The starting design is a 71-residue minibinder that lays two helices against a DUF2513 domain-containing protein from Bacillota.

Target sequence: MGQLHIKGRILQLINENKALWDYEVADKILVEYNLTSDYWKKTVRVTLTDLYSSGLIESLEEKLDDGKHFEQDKILFKFAMTGFGLSRMRDTALL

Starting binder: MSKLERLVRLFRRALRIVRRARRRLERRGEAESVEDFLALVTRVFFIGDDDDDDDDSAEAVYRRAQKKYLQ

The predicted pose of the binder on its target:
Amino acid sequence: MGQLHIKGRILQLINENKALWDYEVADKILVEYNLTSDYWKKTVRVTLTDLYSSGLIESLEEKLDDGKHFEQDKILFKFAMTGFGLSRMRDTALL
Amino acid sequence: MSKLERLVRLFRRALRIVRRARRRLERRGEAESVEDFLALVTRVFFIGDDDDDDDDSAEAVYRRAQKKYLQ
């Protein structure tokens, strides 16, 4: 792939869409990168956890999964960029 | 406190502990420990897995973060 690394692309997707649910990020990444396995869905979610722990994204909304997206009673997050995250994107030419 | 509120609070607390420790661990070349813990947190809070262990509850993950990163 001559494409951007998934972590950087996730930041772009969240920024471009103002905010996205974690399952929306996963869906968009899998389609864009032509990925189909459960491994990649997990990889996207681990990456989101990393970005959140680093302060690059924040959660605007939370709900429990009713089984429709991943698994019942797991947390679903709606993510948006933080000011720090936007600054980091500028510094690394992701904008 | 609702189930959602409790889980979100535990998730944020666990990750805050890791965030504070991350710089120290990365300087010591122990970044793999952080990635492994992020995968565990993701599994417990975002992904259900059929090979579950009752010890992987949200409270257990938070206590594991405390033990591993705040000593």

The binder's first helix runs from the target's strands, where Leu4 and Val8 sit against target Glu62, to a target helix, where Arg22 pairs with target Asp50. Its second helix follows that target helix with Leu38, Thr42 and Ile47, while Phe46 lies against the target's Arg45 and Phe77. All structures and binding outcomes here are computed, and none has been tested experimentally. Each variant is compared with the best design so far, called the reference.

## Binder positions 7 and 45

With glutamate in place of Leu7 and methionine in place of Phe45, the modeled complex is destabilized. Both original side chains rest on the target's Ile75, and the variant has no reliable placement. A charge beside that hydrophobic residue may be costly, but either change could be responsible.

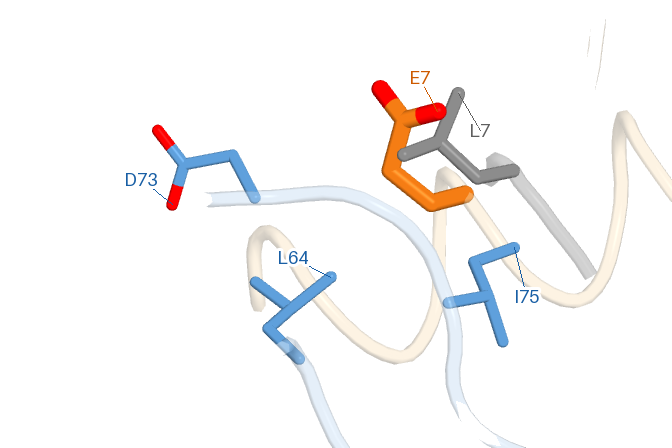
Glutamate in place of Leu7 near target Leu64, Asp73 and Ile75, with the old side chain gray, the new orange and the target's residues blue. Throughout, dashed lines are the polar contacts of just the one model drawn; only those that persist from model to model count as bonds in the text.

## Binder positions 4 and 46

The next variant has phenylalanine in place of Leu4 and tryptophan in place of Phe46, and is the weaker predicted binder. Leu4 lies along target residues 62 to 64, and Phe46 against the target's Arg45 and Phe77. The docking becomes uncertain, perhaps because one or both larger side chains lack room.

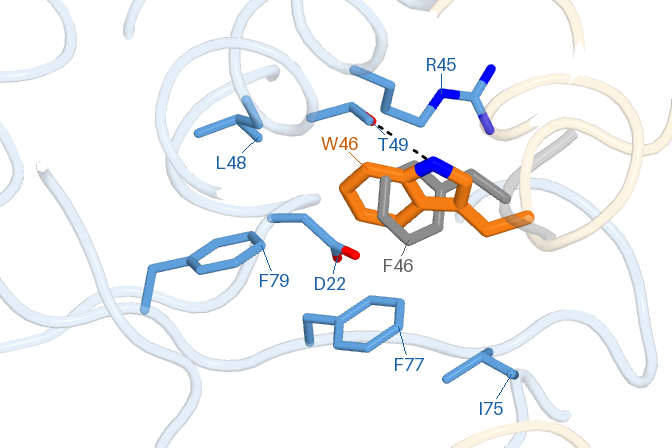
Tryptophan in place of Phe46, with target Asp22, Arg45 and Phe77.

## Binder positions 42 and 46

Given phenylalanine in place of Thr42 and glutamate in place of Phe46, the binder is expected to bind more weakly. No dependable pose emerges. The pair removes both the hydroxyl that bonds to target Thr49 and the ring that meets target Phe77, so the costs cannot be separated.

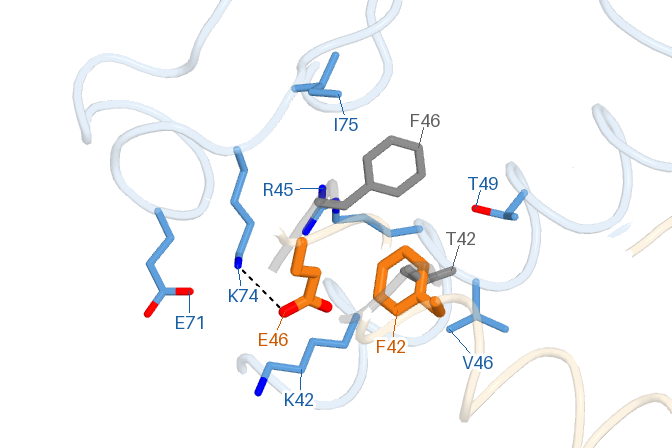
Phenylalanine in place of Thr42 and glutamate in place of Phe46, with target Arg45, Val46 and Thr49.

## Binder positions 34 and 46

When leucine in place of Val34 and tyrosine in place of Phe46 are modeled, the complex is greatly stabilized. Tyr46 keeps the packing on the target's Arg45 and Phe77 and adds a hydrogen bond to its Asp22. Binder Arg22 also gains a bond to the backbone of target Ser53.

Position 34 has no persistent target contact either way, so the new hydroxyl is the likelier cause, although leucine could help within the binder. Both changes enter the reference.

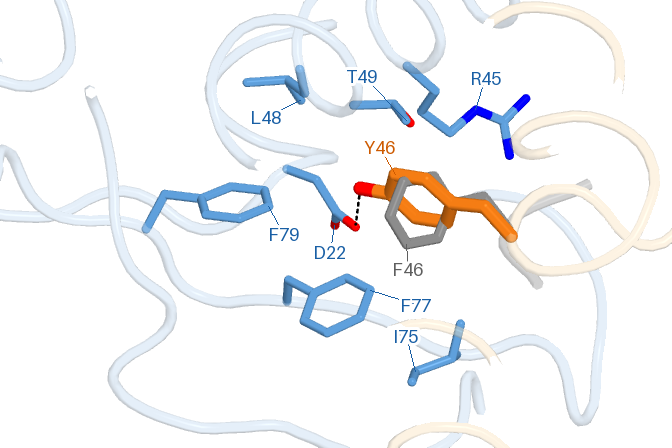
Tyrosine in place of Phe46, with target Asp22, Arg45 and Phe77.

## Binder position 47

Built with lysine in place of Ile47, this variant is by far the weaker predicted binder. Isoleucine packs against the target's Lys42 and Arg45, whose long side chains offer nonpolar surface beneath their charged tips. Lysine leaves both for target Lys74, plausibly repelled by their positive charge.

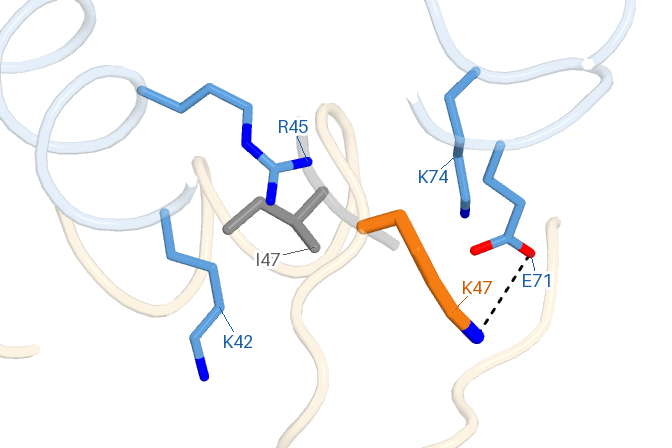
Lysine in place of Ile47, with target Lys42, Arg45 and Lys74.

## Binder positions 4 and 46

Alanine in place of Leu4 with glutamate in place of Tyr46 makes predicted binding much weaker, and the binder has no settled position. Alanine offers little to the target strand that leucine covers, while glutamate could bring like charge toward target Asp22. Either might explain the loss.

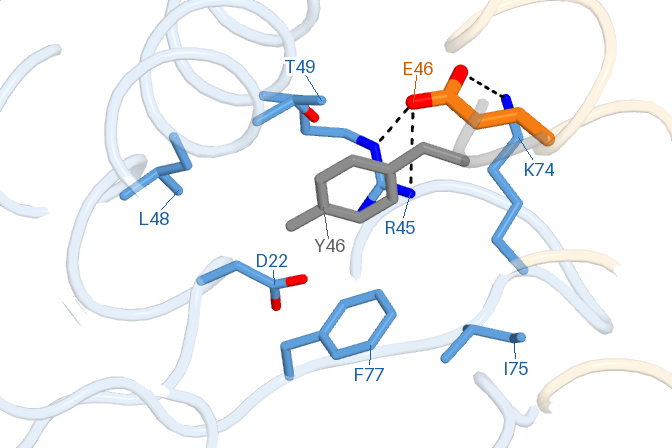
Glutamate in place of Tyr46, with target Asp22, Arg45 and Phe77.

## Binder position 8

With leucine in place of Val8, the modeled complex is strongly destabilized. Leucine keeps valine's contacts with the target's Glu62 and Ile75 and even reaches its Phe77. However, binder Arg12 loses its hydrogen bond to target Tyr52, and binder Arg22 its bond to the target Ser53 backbone. The extra bulk may nudge the helix out of position.

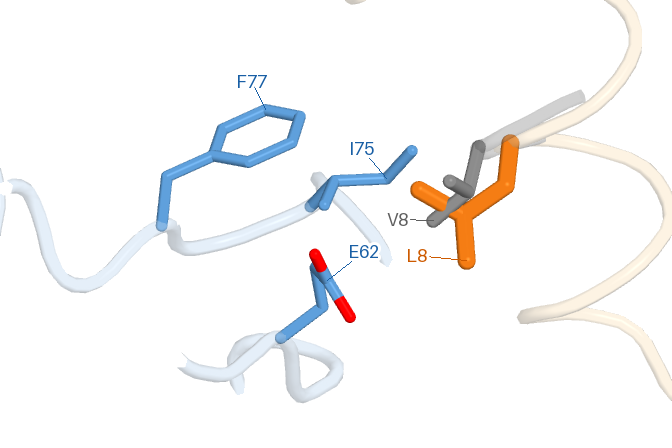
Leucine in place of Val8, with target Glu62, Ile75 and Phe77.

## Binder positions 22 and 46

The variant with histidine in place of Arg22 and valine in place of Tyr46 is much the weaker predicted binder, with no trustworthy pose. Histidine is shorter and mostly neutral, an unlikely substitute for arginine's links to the target's Asp50, Ser53 and Ser54. Valine cannot bond to target Asp22 through its side chain, so two polar anchors are disturbed at once.

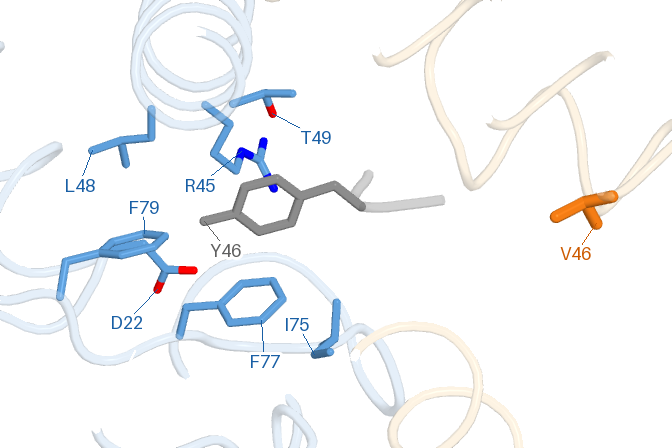
Valine in place of Tyr46, the variant laid onto the reference pose, with target Asp22, Arg45 and Phe77.

## Binder position 38

With isoleucine in place of Leu38, the binder is expected to bind more strongly. Both isomers pack on the target's Thr49 and Asp50, so the contacts do not explain the gain; the different branching may simply fit better. Ile38 joins Leu34 and Tyr46 in the reference.

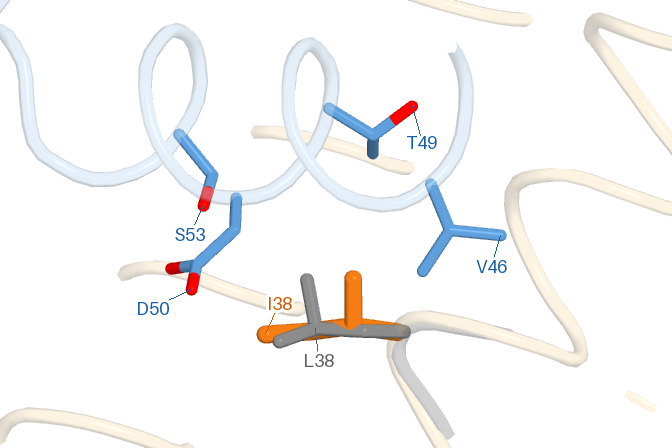
Isoleucine in place of Leu38, with target Val46, Thr49, Asp50 and Ser53.

## Binder position 47

When glutamate in place of Ile47 is modeled, the complex is greatly destabilized. Glutamate forms a salt bridge with target Lys42 but gives up the packing on target Arg45, and the neighboring binder Tyr46 loses its bond to target Asp22. Since both charges fare badly here, nonpolar packing seems to matter more than charge pairing.

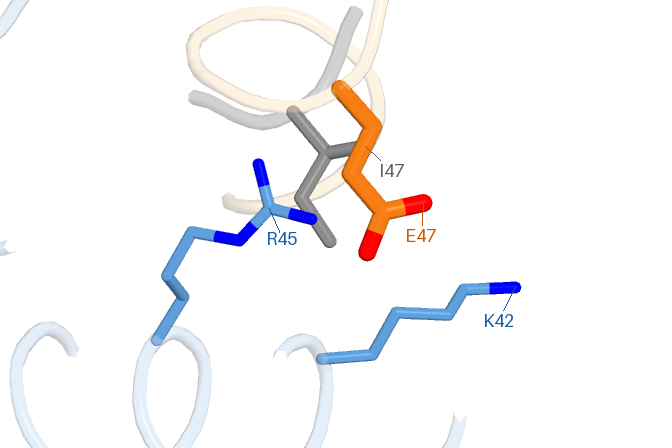
Glutamate in place of Ile47, with target Lys42 and Arg45.

## Binder position 44

Proline in place of Val44 gives a far weaker predicted binder. Valine has no lasting target contact in the reference. The proline variant gains a backbone hydrogen bond to target Lys74, but binder Thr42 comes away from the target's Arg45 and Val46. Proline lacks the amide hydrogen a helix relies on and probably distorts this stretch.

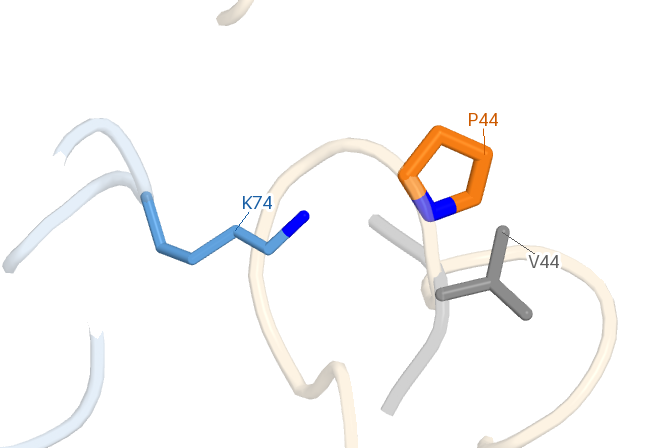
Proline in place of Val44, the reference binder laid onto the new pose, with target Lys74.

## Binder position 3

With arginine in place of Lys3, predicted binding is about as strong as before. Both residues pack on target Leu64. Arginine trades the salt bridge with target Asp73 for a bond to its backbone and approaches the like-charged target Lys74, with no evident net benefit. The reference keeps lysine.

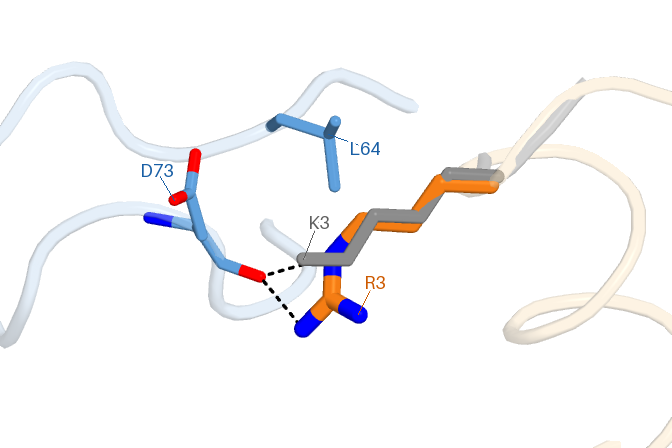
Arginine in place of Lys3, with target Leu64 and Asp73.

## Binder positions 42 and 46

Modeling isoleucine in place of Thr42 and phenylalanine in place of Tyr46 strongly destabilizes the complex and leaves its arrangement uncertain. Each change removes a hydroxyl, one bonded to target Thr49 and the other to target Asp22. The starting design docks with Phe46, which casts suspicion on Ile42 without isolating it.

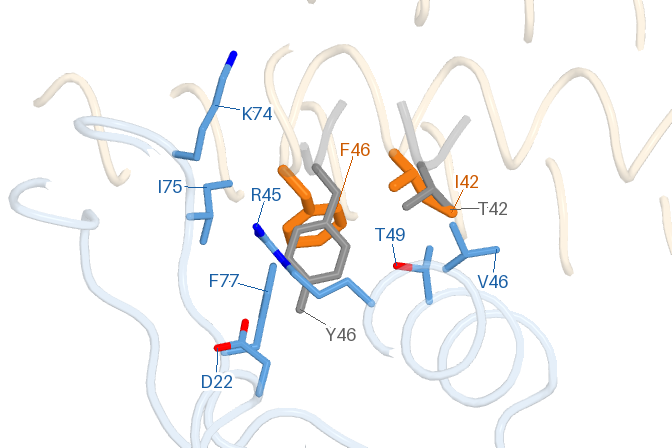
Isoleucine in place of Thr42 and phenylalanine in place of Tyr46, with target Asp22, Arg45 and Thr49.

## Binder position 18

The variant with isoleucine in place of Val18 is predicted to be neither appreciably stronger nor weaker. Either side chain rests on target Ser53, and the added carbon finds no new partner. Valine stays in the reference.

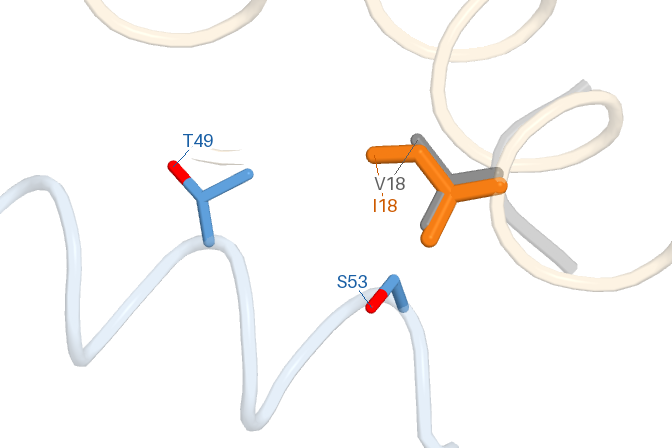
Isoleucine in place of Val18, with target Thr49 and Ser53.

## Binder positions 46 and 47

With isoleucine in place of Tyr46 and valine in place of Ile47, the binder is expected to bind more weakly. Ile46 still packs on the target's Arg45 and Phe77, and Val47 on its Lys42 and Arg45, so a ring at position 46 is not essential for docking. The bond to target Asp22 is gone, though, and new backbone bonds to target Arg45, Lys74 and Ile75 apparently fail to compensate.

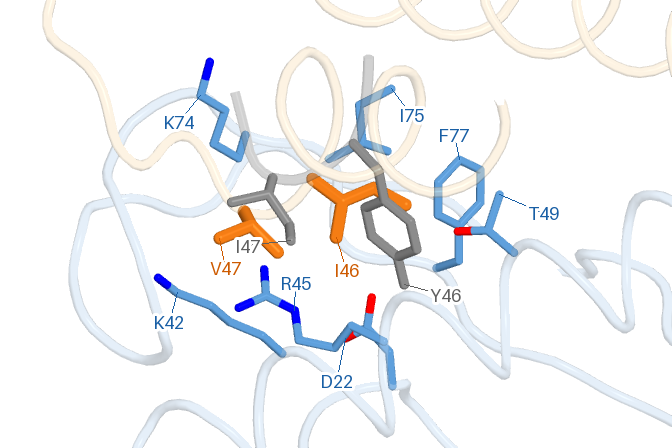
Isoleucine in place of Tyr46 and valine in place of Ile47, with target Asp22, Lys42, Arg45 and Phe77.

## Binder positions 8 and 11

When alanine in place of Val8 and methionine in place of Phe11 are modeled, the complex is greatly destabilized. Alanine keeps target Glu62 but loses target Ile75, while methionine keeps target Phe77 but loses target Thr49 and Tyr52. Together they seem to underfill the middle of the interface.

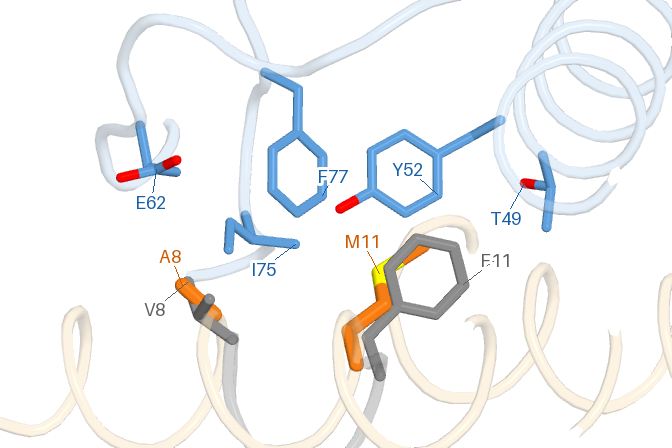
Alanine in place of Val8 and methionine in place of Phe11, with target Thr49, Tyr52, Glu62, Ile75 and Phe77.

## Binder positions 15 and 47

Combining methionine in place of Leu15 with lysine in place of Ile47 yields a far weaker predicted binder. Methionine preserves leucine's contacts with the target's Tyr52 and Ser53, whereas lysine again abandons its Lys42 and Arg45. Lysine alone was very costly earlier, so it is probably enough to explain this result.

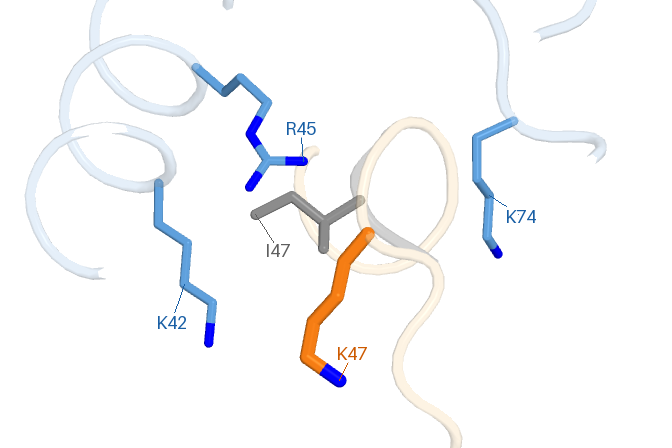
Lysine in place of Ile47, with target Lys42, Arg45 and Lys74.

## Binder position 45

With methionine in place of Phe45, predicted binding is weaker. Either residue only grazes target Ile75, so local contacts offer little explanation. The distant binder Arg22 loses its bond to the target Ser53 backbone, hinting at a shift in how the binder sits.

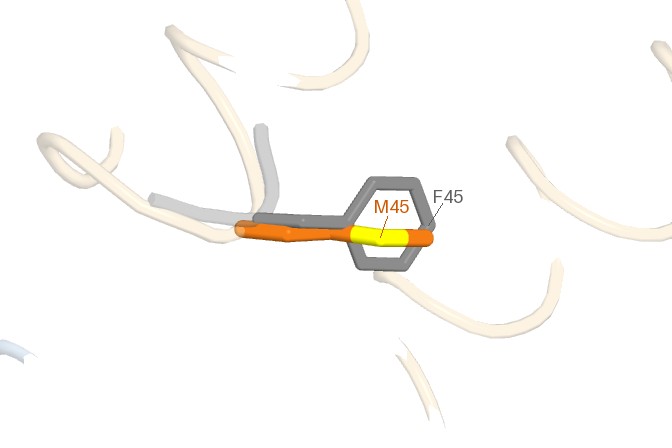
Methionine in place of Phe45, with no target residue close enough to draw.

## Binder position 4

When aspartate in place of Leu4 is modeled, the complex is strongly destabilized. Leucine's packing along target residues 62 to 64 disappears, and the new carboxylate lies near target Asp73, which loses its salt bridge with binder Lys3. Lost nonpolar contact and charge repulsion probably both contribute.

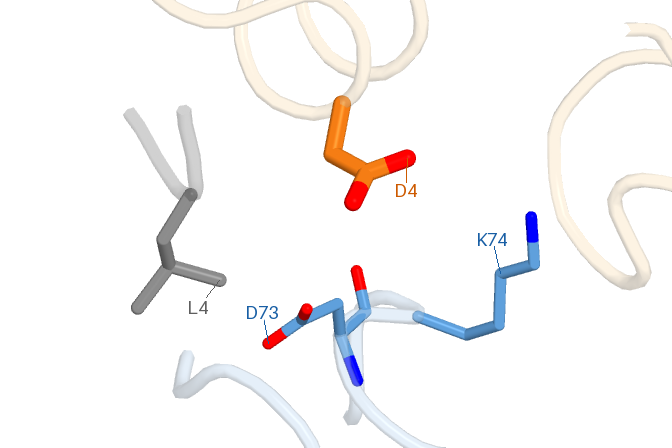
Aspartate in place of Leu4, the reference binder laid onto the new pose, with target Asp73 and Lys74.

## What the predictions favor

The best design carries leucine in place of Val34, isoleucine in place of Leu38 and tyrosine in place of Phe46. Its interface is modeled with confidence, and it is predicted to bind far better than the start.

Final binder: MSKLERLVRLFRRALRIVRRARRRLERRGEAESLEDFIALVTRVFYIGDDDDDDDDSAEAVYRRAQKKYLQ

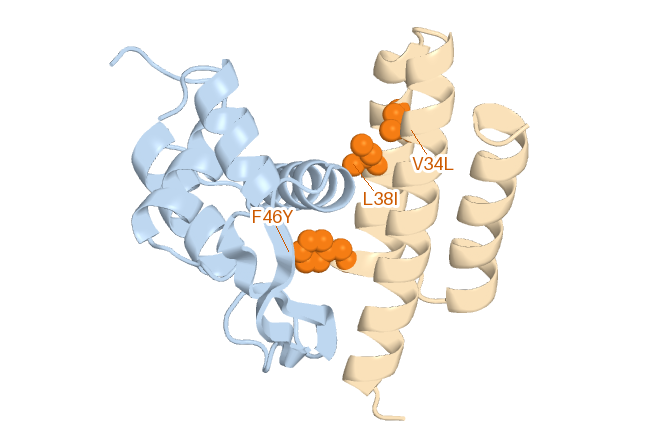
The final complex, target pale blue and binder pale orange, with side chains that differ from the start as orange spheres.

On the binder's first helix, the predictions favor closely sized hydrophobic residues: leucine at 4 against the target strand, valine at 8 against target Ile75, and phenylalanine at 11 between the target's Tyr52 and Phe77. Arginines at 12 and 22 supply salt bridges and hydrogen bonds, and the bond from Arg22 to the target Ser53 backbone is missing in many weaker predicted binders. Positions 3 and 18 tolerate conservative changes.

On the second helix, they favor isoleucine at 38, a nonpolar residue at 47 against the target's Lys42 and Arg45, and phenylalanine over methionine at 45. Threonine at 42 and tyrosine at 46 appear to suit the target's Thr49 and Asp22 by pairing a hydroxyl with packing, though neither is tested alone.

The changes to avoid are either charge at 47, aspartate at 4, extra bulk at 8 and proline at 44. In these models, an added contact or salt bridge does not make up for disturbing the fit of the two helices.